# Mutating a nanobody against a Bacteroidota DUF5655 protein

A proline stands out in this binding site, sitting in a target loop right beside an aspartate, with leucines nearby. The target is a DUF5655 domain-containing protein from Bacteroidota, and the sequence here may be just one domain of it. The binder is a nanobody (VHH).

Target sequence: MDYIAENPRIAHFFAGKSDITKSLFNHFIAEYYKIGHLHLVPTKTMIALATTGDDGPRIAWVSQLGKNFVHVVFPFRQLYPDNLCFTKMGQVPGSNQYNHHFRMYNPEDVNAEVKKFMKLAYKELG

Starting nanobody: QVQLQESGGGLVQAGGSLRLSCAASGILISDSVLAWYRQTPGKQRERIAIIKASGETKYVDSVKGRFTISRDDAKNTMYLQMNSLIPEDTAVYYCNLWKRIRGPWLEFWGRGTQVTVSS

A model of the two together, with the target as the first chain:
Amino acid sequence: MDYIAENPRIAHFFAGKSDITKSLFNHFIAEYYKIGHLHLVPTKTMIALATTGDDGPRIAWVSQLGKNFVHVVFPFRQLYPDNLCFTKMGQVPGSNQYNHHFRMYNPEDVNAEVKKFMKLAYKELG
Amino acid sequence: QVQLQESGGGLVQAGGSLRLSCAASGILISDSVLAWYRQTPGKQRERIAIIKASGETKYVDSVKGRFTISRDDAKNTMYLQMNSLIPEDTAVYYCNLWKRIRGPWLEFWGRGTQVTVSS
């Protein structure tokens, strides 16, 4: 499925990006659609994943599209430090938001642990 | 002042073993989540092993069965036993500590120690 072509509002984020990066994005979104419906909402610098429409809760952010990777942030309301998949975690100052950073280089990086956190974000933030 | 100090890195031949230590000062490791990360040049550092306060451990597939993370809360030290080393294990290894103290989570890092595996 080509979610970039199906969502022309986000197409500009992919200008000049490699086929590898586009394929990783589409794979991540395909895996998320197995969990539930998403709305891909453009912001100034990022693609927000929302559950109940463009103005609905944000459960994840595609924050960077790299040369050969996709970087995703899960804005959980608590820290989940007992994980292998988040290379960076941190509290947003003055808030209860704890950003958990996942960088996807290969389709198999969306493994059982990552899917658990994708489901958790859908349930807890959505 | 909190410090995490790694030791035990160095040069080793493929198939060999090393034991890394991470000694904490200025904070007790009890009730913490401890982790080892590694980083190769040009790549983002990766989390390779964790040990919870309960003693429960998790490993990435690339090190499972070869590396063992452990903690000794009485010595305030975490360890990484690295067996059957391969050249792909060459990296800077960092210890990482997360601890919750009366509300906020605090994160601390070591300075890193170089491990070089030659074939």
């Amino acid at each position: 499925m080509d979610y970039i072509a199906e969502n022309p509002r986000i197409a500009h984020f992919f200008a000049g990006k490699s086929d590898i990066t586009k394929s990783l994005f589409n794979h991540f979104i395909a895996e998320y659609y197995k969990i539930g419906h998403l709305h891909l909402v453009p912001t100034k610098t990022m693609i927000a994943l929302a559950t109940t429409g463009d103005d609905g809760p944000r459960i994840a952010w595609v924050s960077q599209l790299g040369k050969n990777f996709v970087h995703v942030v899960f804005p959980f309301r608590q820290l989940y430090p007992d994980n292998l998949c988040f290379t960076k975690m941190g509290q947003v100052p003055g808030s209860n938001q704890y950003n958990h950073h996942f960088r996807m280089y290969n389709p198999e990086d969306v493994n059982a642990e990552v899917k658990k956190f994708m489901k958790l974000a859908y349930k807890e933030l959505g | 002042q909190v410090q995490l100090q790694e030791s035990g890195g160095g040069l080793v031949q493929a198939g060999g073993s090393l034991r890394l230590s991470c000694a904490a000062s200025g904070i007790l490791i009890s009730d913490s989540v401890l982790a080892w990360y590694r980083q190769t040049p040009g790549k983002q550092r990766e989390r390779i092993a964790i040990i919870k306060a309960s003693g429960e451990t998790k490993y990435v597939d690339s090190v499972k069965g070869r590396f063992t993370i452990s903690r000794d809360d009485a010595k305030n030290t975490m360890y990484l036993q690295m067996n059957s080393l391969i050249p792909e294990d060459t990296a800077v290894y960092y210890c990482n500590l997360w601890k919750r103290i009366r509300g906020p989570w605090l994160e601390f890092w070591g300075r890193g120690t170089q491990v070089t595996v030659s074939s």

Structures and outcomes were all computed, with binding changes judged from how a structure predictor rated each variant's interface. Numbering runs sequentially along each chain and follows no antibody scheme.

In the starting model, the nanobody's V33, W98 and W105 gathered around the target's P81, while CDR2 faced the target's D82, N83 and L84. The framework contributed too: R47 hydrogen-bonded to the backbone of that target loop, and Y37 and Q44 met the target's strand residue T87. Each trial mutated the best design so far, called the reference, and was compared with it.

## Trial 1: W105V

The first mutation was W to V at position 105, in CDR3, where the tryptophan lay against the target's L79 and P81. The variant was a far poorer predicted binder and was dropped. No reliable pose emerged, but a short valine probably could not cover the nonpolar surface that the indole ring had.

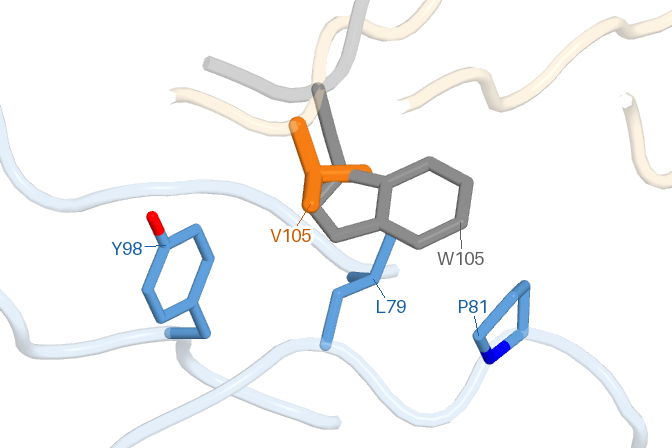
W105V near the target's L79, P81 and Y98, with the old side chain in gray, the new one in orange and target residues in blue. Here and below, any dashes link polar atoms that lie close in one sampled model; only those that persist from model to model count as bonds in the text.

## Trial 2: V33D

In CDR1, a valine resting on the target's P81 was mutated, V to D at position 33. This gave a much poorer predicted binder, which could not be placed with confidence. A carboxylate here would plausibly be costly, both partly buried against proline and close to the target's acidic D82.

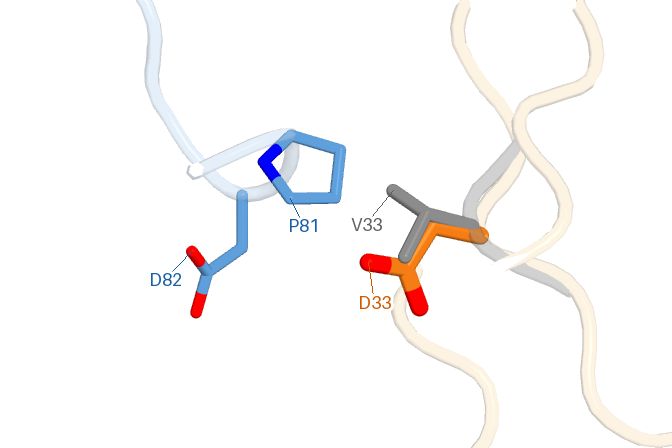
V33D laid onto the earlier design's pose, with the target's P81 and D82.

## Trial 3: W105F and E107S

Two CDR3 mutations came together: W to F at position 105 and E to S at position 107. The tryptophan covered the target's L79 and P81, whereas the glutamate only grazed its M89. The pair made a far poorer predicted binder, with no trustworthy pose. Shrinking the ring may have cost packing, but this trial could not separate the two effects.

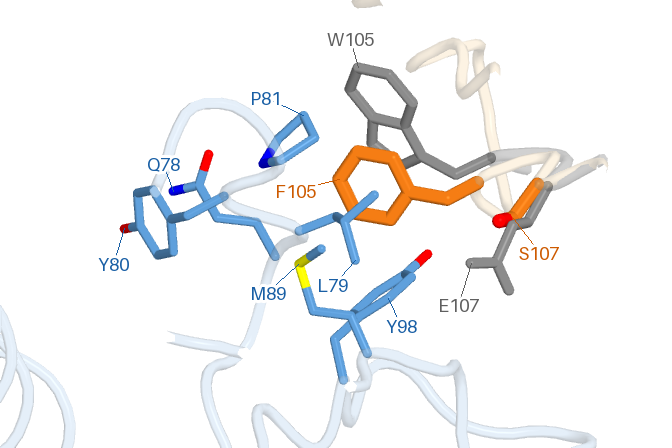
W105F and E107S laid onto the earlier design's pose, with target residues including L79, P81 and M89.

## Trial 4: I50T

Next came I to T at position 50, in CDR2, where the isoleucine leaned on the target's D82 and N83. The result was a much poorer predicted binder, so the starting design remained the reference. The pose was too uncertain to read contacts from. Threonine keeps the branched shape but adds a hydroxyl, which may have been hard to satisfy in a sheltered spot.

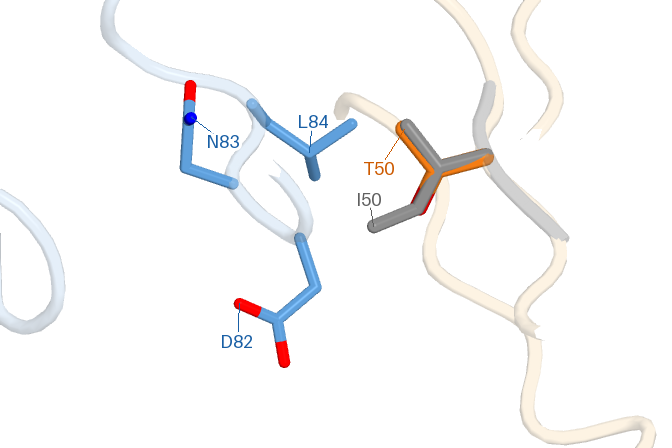
I50T laid onto the earlier design's pose, with the target's D82, N83 and L84.

## Trial 5: K58R

The CDR2 lysine that touched the target's L84, near the like-charged K116, was mutated K to R at position 58. The variant was about as good a predicted binder as the reference and was not kept. Arginine still lay on L84 and formed salt bridges with the target's D82 and E113. Those brought no net gain, perhaps because exposed ion pairs must compete with water.

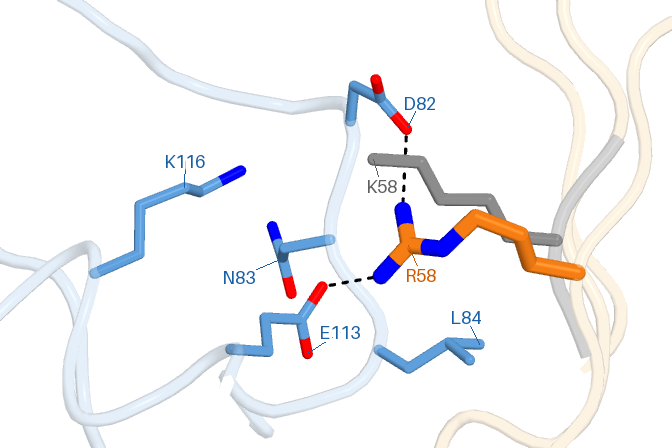
K58R with the target's D82, N83, L84, E113 and K116.

## Trial 6: K52N

This trial made K to N at position 52, in CDR2, where the lysine pressed against the target's D82 and formed a salt bridge with it. The variant was a better predicted binder and became the reference.

Asparagine kept the packing and hydrogen-bonded to D82, and the nanobody's K58 took up a salt bridge with that aspartate. Its Y37 also gained a hydrogen bond to the target's T87 backbone, although its E56 now sat near the like-charged D82. The shorter side chain probably let the surfaces settle together better while leaving the charge pairing to K58.

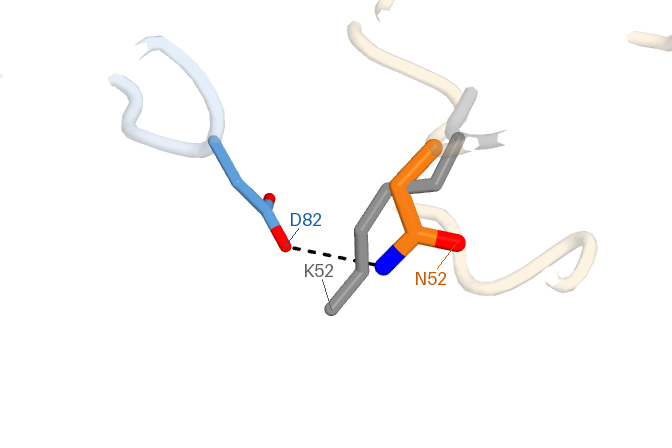
K52N with the target's D82.

## Trial 7: W98F

In CDR3, the tryptophan spanning the target's L79, P81 and M89 was mutated, W to F at position 98. Out came a better predicted binder, and F98 was carried forward alongside N52. Phenylalanine touched the same residues, so the contacts did not explain the gain. The smaller ring may simply have fitted more comfortably.

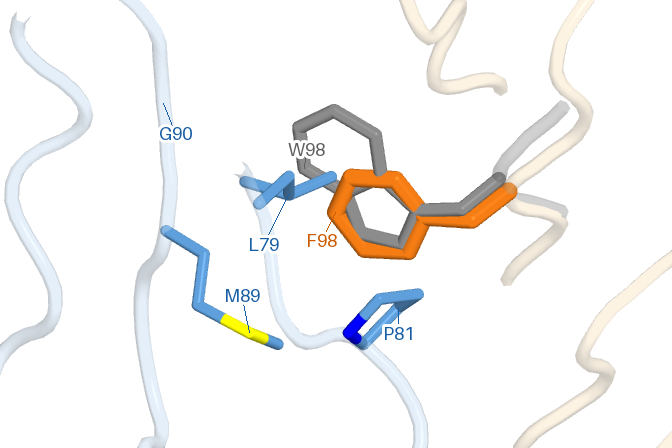
W98F with the target's L79, P81, M89 and G90.

## Trial 8: F98N

The same site was then mutated F to N at position 98, removing the ring that lay on the target's L79, P81 and M89. This was a far poorer predicted binder, and phenylalanine stayed.

Asparagine reached only P81. The nanobody's Y37 lost its hold on the target's T87, and K58 lost a hydrogen bond to the D82 backbone, though R47 gained one to N83. A small polar group likely left the hydrophobic patch uncovered and let the interface shift.

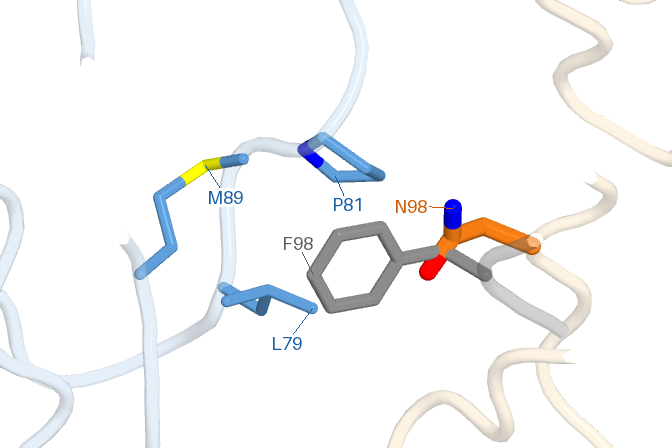
F98N with the target's L79, P81 and M89.

## Trial 9: E107I

The mutation here was E to I at position 107, a CDR3 site in only glancing contact with the target's M89. It produced a poorer predicted binder and was set aside. Isoleucine hardly touched M89 either, and the nanobody's Y37 lost its hydrogen bond to the T87 backbone. The added hydrophobicity apparently bought no packing.

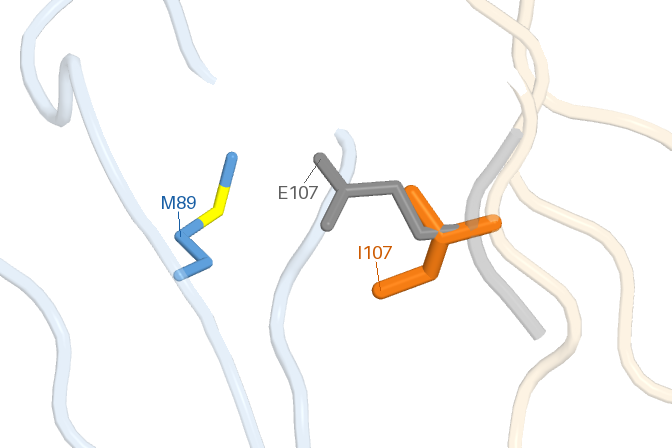
E107I with the target's M89.

## Trial 10: I50V

By now the nanobody's I50 contacted the target's L84 as well as D82 and N83, and it was mutated I to V at position 50. The variant proved a better predicted binder and took over as the reference.

Valine touched only L84. Trimming a methyl group may have relieved crowding against the loop. Threonine, similar in size, had fared badly in the starting design, which suggests that the position also needs to stay nonpolar.

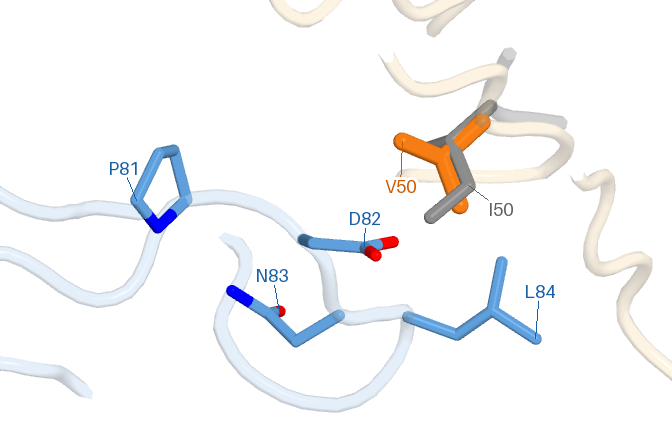
I50V with the target's P81, D82, N83 and L84.

## Trial 11: D31N

A CDR1 aspartate with no consistent target contact was mutated, D to N at position 31. The variant was neither a better nor a poorer predicted binder to any clear degree, and D31 stayed. Asparagine made no lasting contact either, so the charge here seemed to matter little.

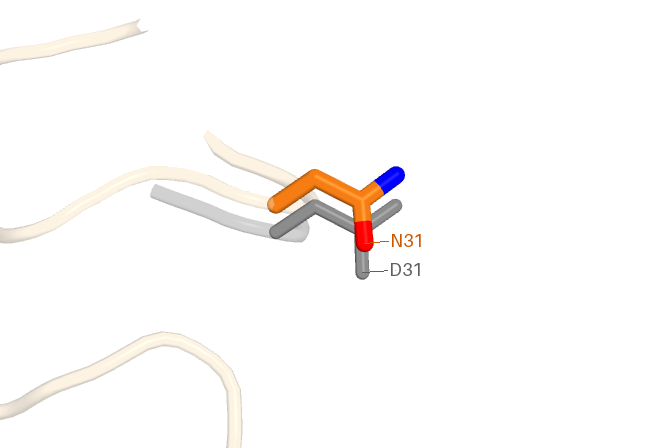
D31N, with no target residue close enough to be drawn.

## Trial 12: K58V

This trial made K to V at position 58. In the reference, the lysine paired with the target's D82 and E113, hydrogen-bonded to the D82 backbone and lay along L84, still near K116. A far poorer predicted binder resulted, without a dependable pose, and it was discarded. Since arginine had been tolerated, the position probably needs a long, positively charged side chain, and valine offers neither reach nor charge.

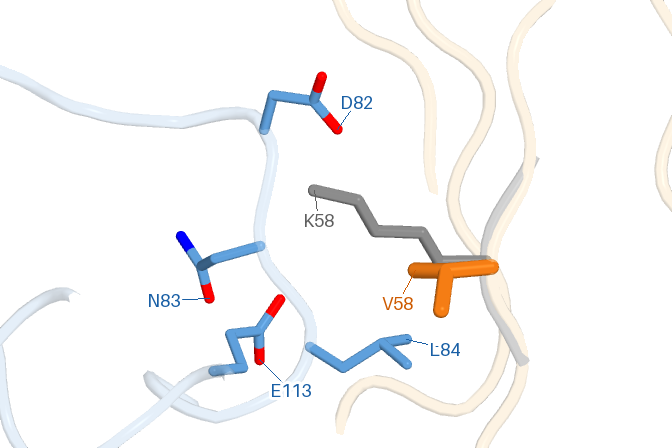
K58V laid onto the earlier design's pose, with the target's D82, N83, L84 and E113.

## Trial 13: S54T

In CDR2, S to T at position 54 replaced a serine that did not regularly touch the target. The variant was an essentially equal predicted binder, leaving the reference unchanged. Threonine also stayed clear, so its extra methyl presumably had nothing to meet.

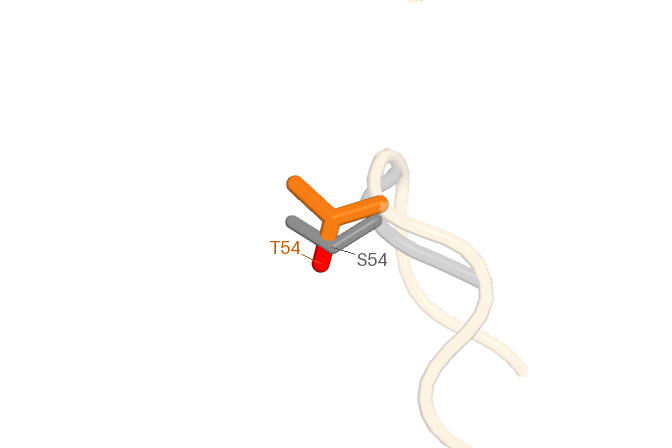
S54T, with no target residue close enough to be drawn.

## Trial 14: V50G and K58R

Two CDR2 mutations were combined: V to G at position 50 and K to R at position 58. Both old residues touched the target's L84, and the lysine also engaged D82 and E113. Together they gave a much poorer predicted binder, and neither was kept.

Glycine scarcely reached L84, while arginine held L84 and E113 but not D82. Elsewhere, Y37 lost its hydrogen bond to the target's T87 and R47 left M89, despite new contacts from V33 to D82 and from R47 to N83. A cavity at position 50 is a reasonable suspect, but K58R had been neutral only in an earlier design, so the blame remains uncertain.

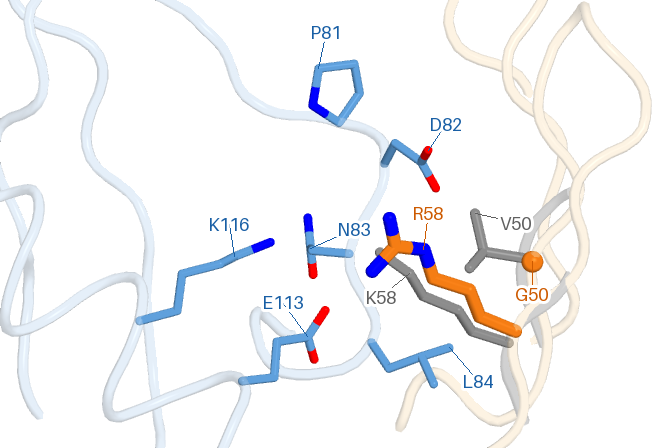
V50G and K58R with target residues including D82, L84 and E113.

## Trial 15: V33F and F98L

This pair was V to F at position 33 and F to L at position 98. Both old residues sat on the target's P81, with F98 also covering L79 and M89. The double mutant was a far poorer predicted binder and was dropped.

F33 touched P81 and D82, while L98 kept L79 and P81 but missed M89. Again R47 left M89 and gained a hydrogen bond to N83, and Y37 lost its bond to T87. Extra bulk at 33, the missing ring at 98, or both could have displaced the nanobody.

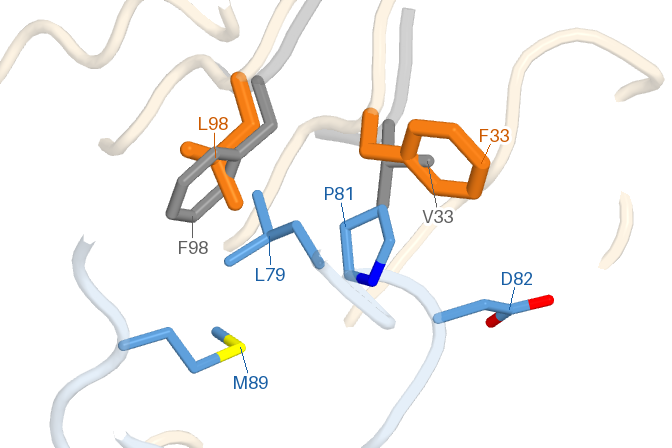
V33F and F98L with the target's L79, P81, D82 and M89.

## Trial 16: L28I and P104I

Here the mutations were L to I at position 28, in CDR1, and P to I at position 104, in CDR3. Neither old residue had a persistent target contact. The combination was a better predicted binder, and both entered the reference.

Neither isoleucine made a steady contact, so the contacts offered no explanation. Removing the proline might have changed how CDR3 presented W105, but neither mutation was tested alone.

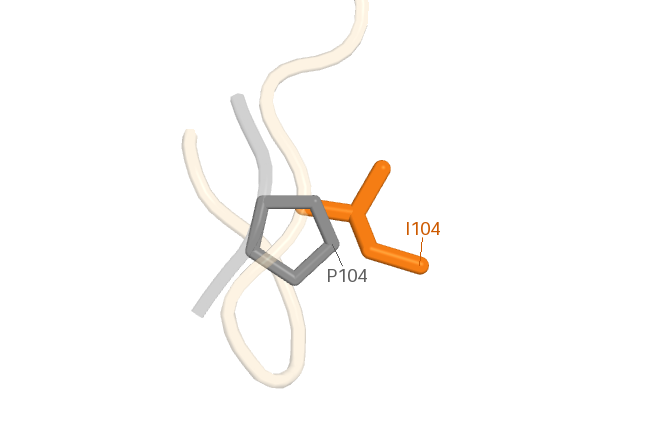
P104I, with no target residue close enough to be drawn.

## Trial 17: W105F

The mutation W to F at position 105 was now made by itself, with the tryptophan still lying on the target's L79 and P81. The variant was a poorer predicted binder, so W105 stayed. Phenylalanine kept L79 but traded P81 for the target's Y98. Taken with the valine result, this suggests that the full indole is needed to span L79 and P81.

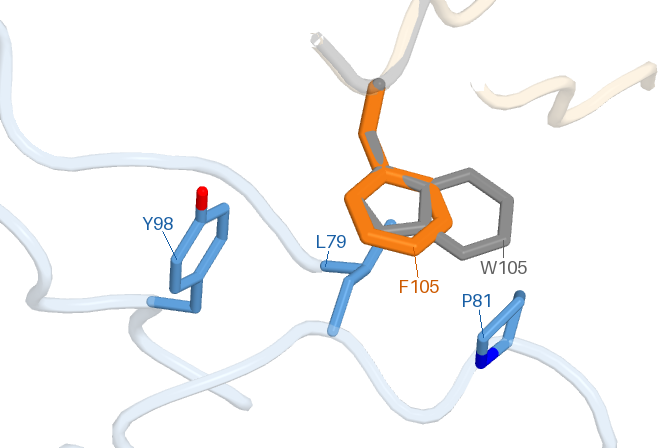
W105F with the target's L79, P81 and Y98.

## The final design

The best design overall came from trial 16 and carried L28I, I50V, K52N, W98F and P104I. It was a far better predicted binder than the start, with a confidently modelled interface.

Final sequence: QVQLQESGGGLVQAGGSLRLSCAASGIIISDSVLAWYRQTPGKQRERIAVINASGETKYVDSVKGRFTISRDDAKNTMYLQMNSLIPEDTAVYYCNLFKRIRGIWLEFWGRGTQVTVSS

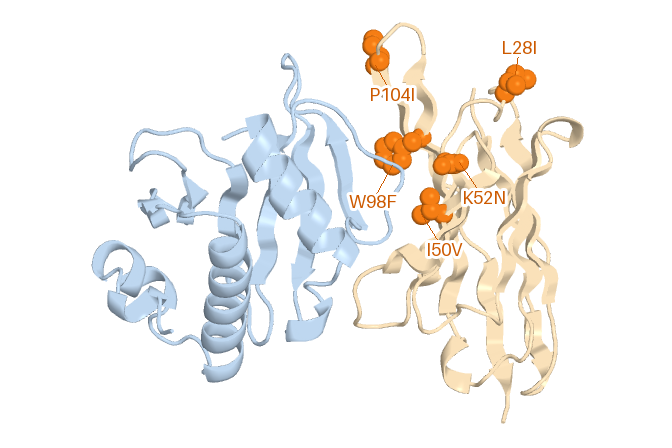
The whole final complex, with the target in pale blue, the nanobody in pale orange and side chains that differ from the start as orange spheres.

## What this target wants

The predictions favored nonpolar cover over the target's L79, P81 and M89, with size matched to each nanobody position: valine at 33, phenylalanine at 98 and tryptophan at 105. Around the target's D82 and L84, they favored a neutral hydrogen-bonding asparagine at 52, a long basic residue at 58 and a small hydrophobic valine at 50.

The framework also carried part of the final modelled interface, though it was never mutated. Y37 hydrogen-bonded to the target's T87 backbone and R47 to the P81 and N83 backbone, while Q44 rested on R103 and V60 on L84.

The predictions argued against an acid at 33, a small polar residue at 50 or 98, a smaller side chain at 105, a short uncharged one at 58 and isoleucine at 107. They gave no reason to maximize bulk or salt bridges, since fit at each position appeared to count for more.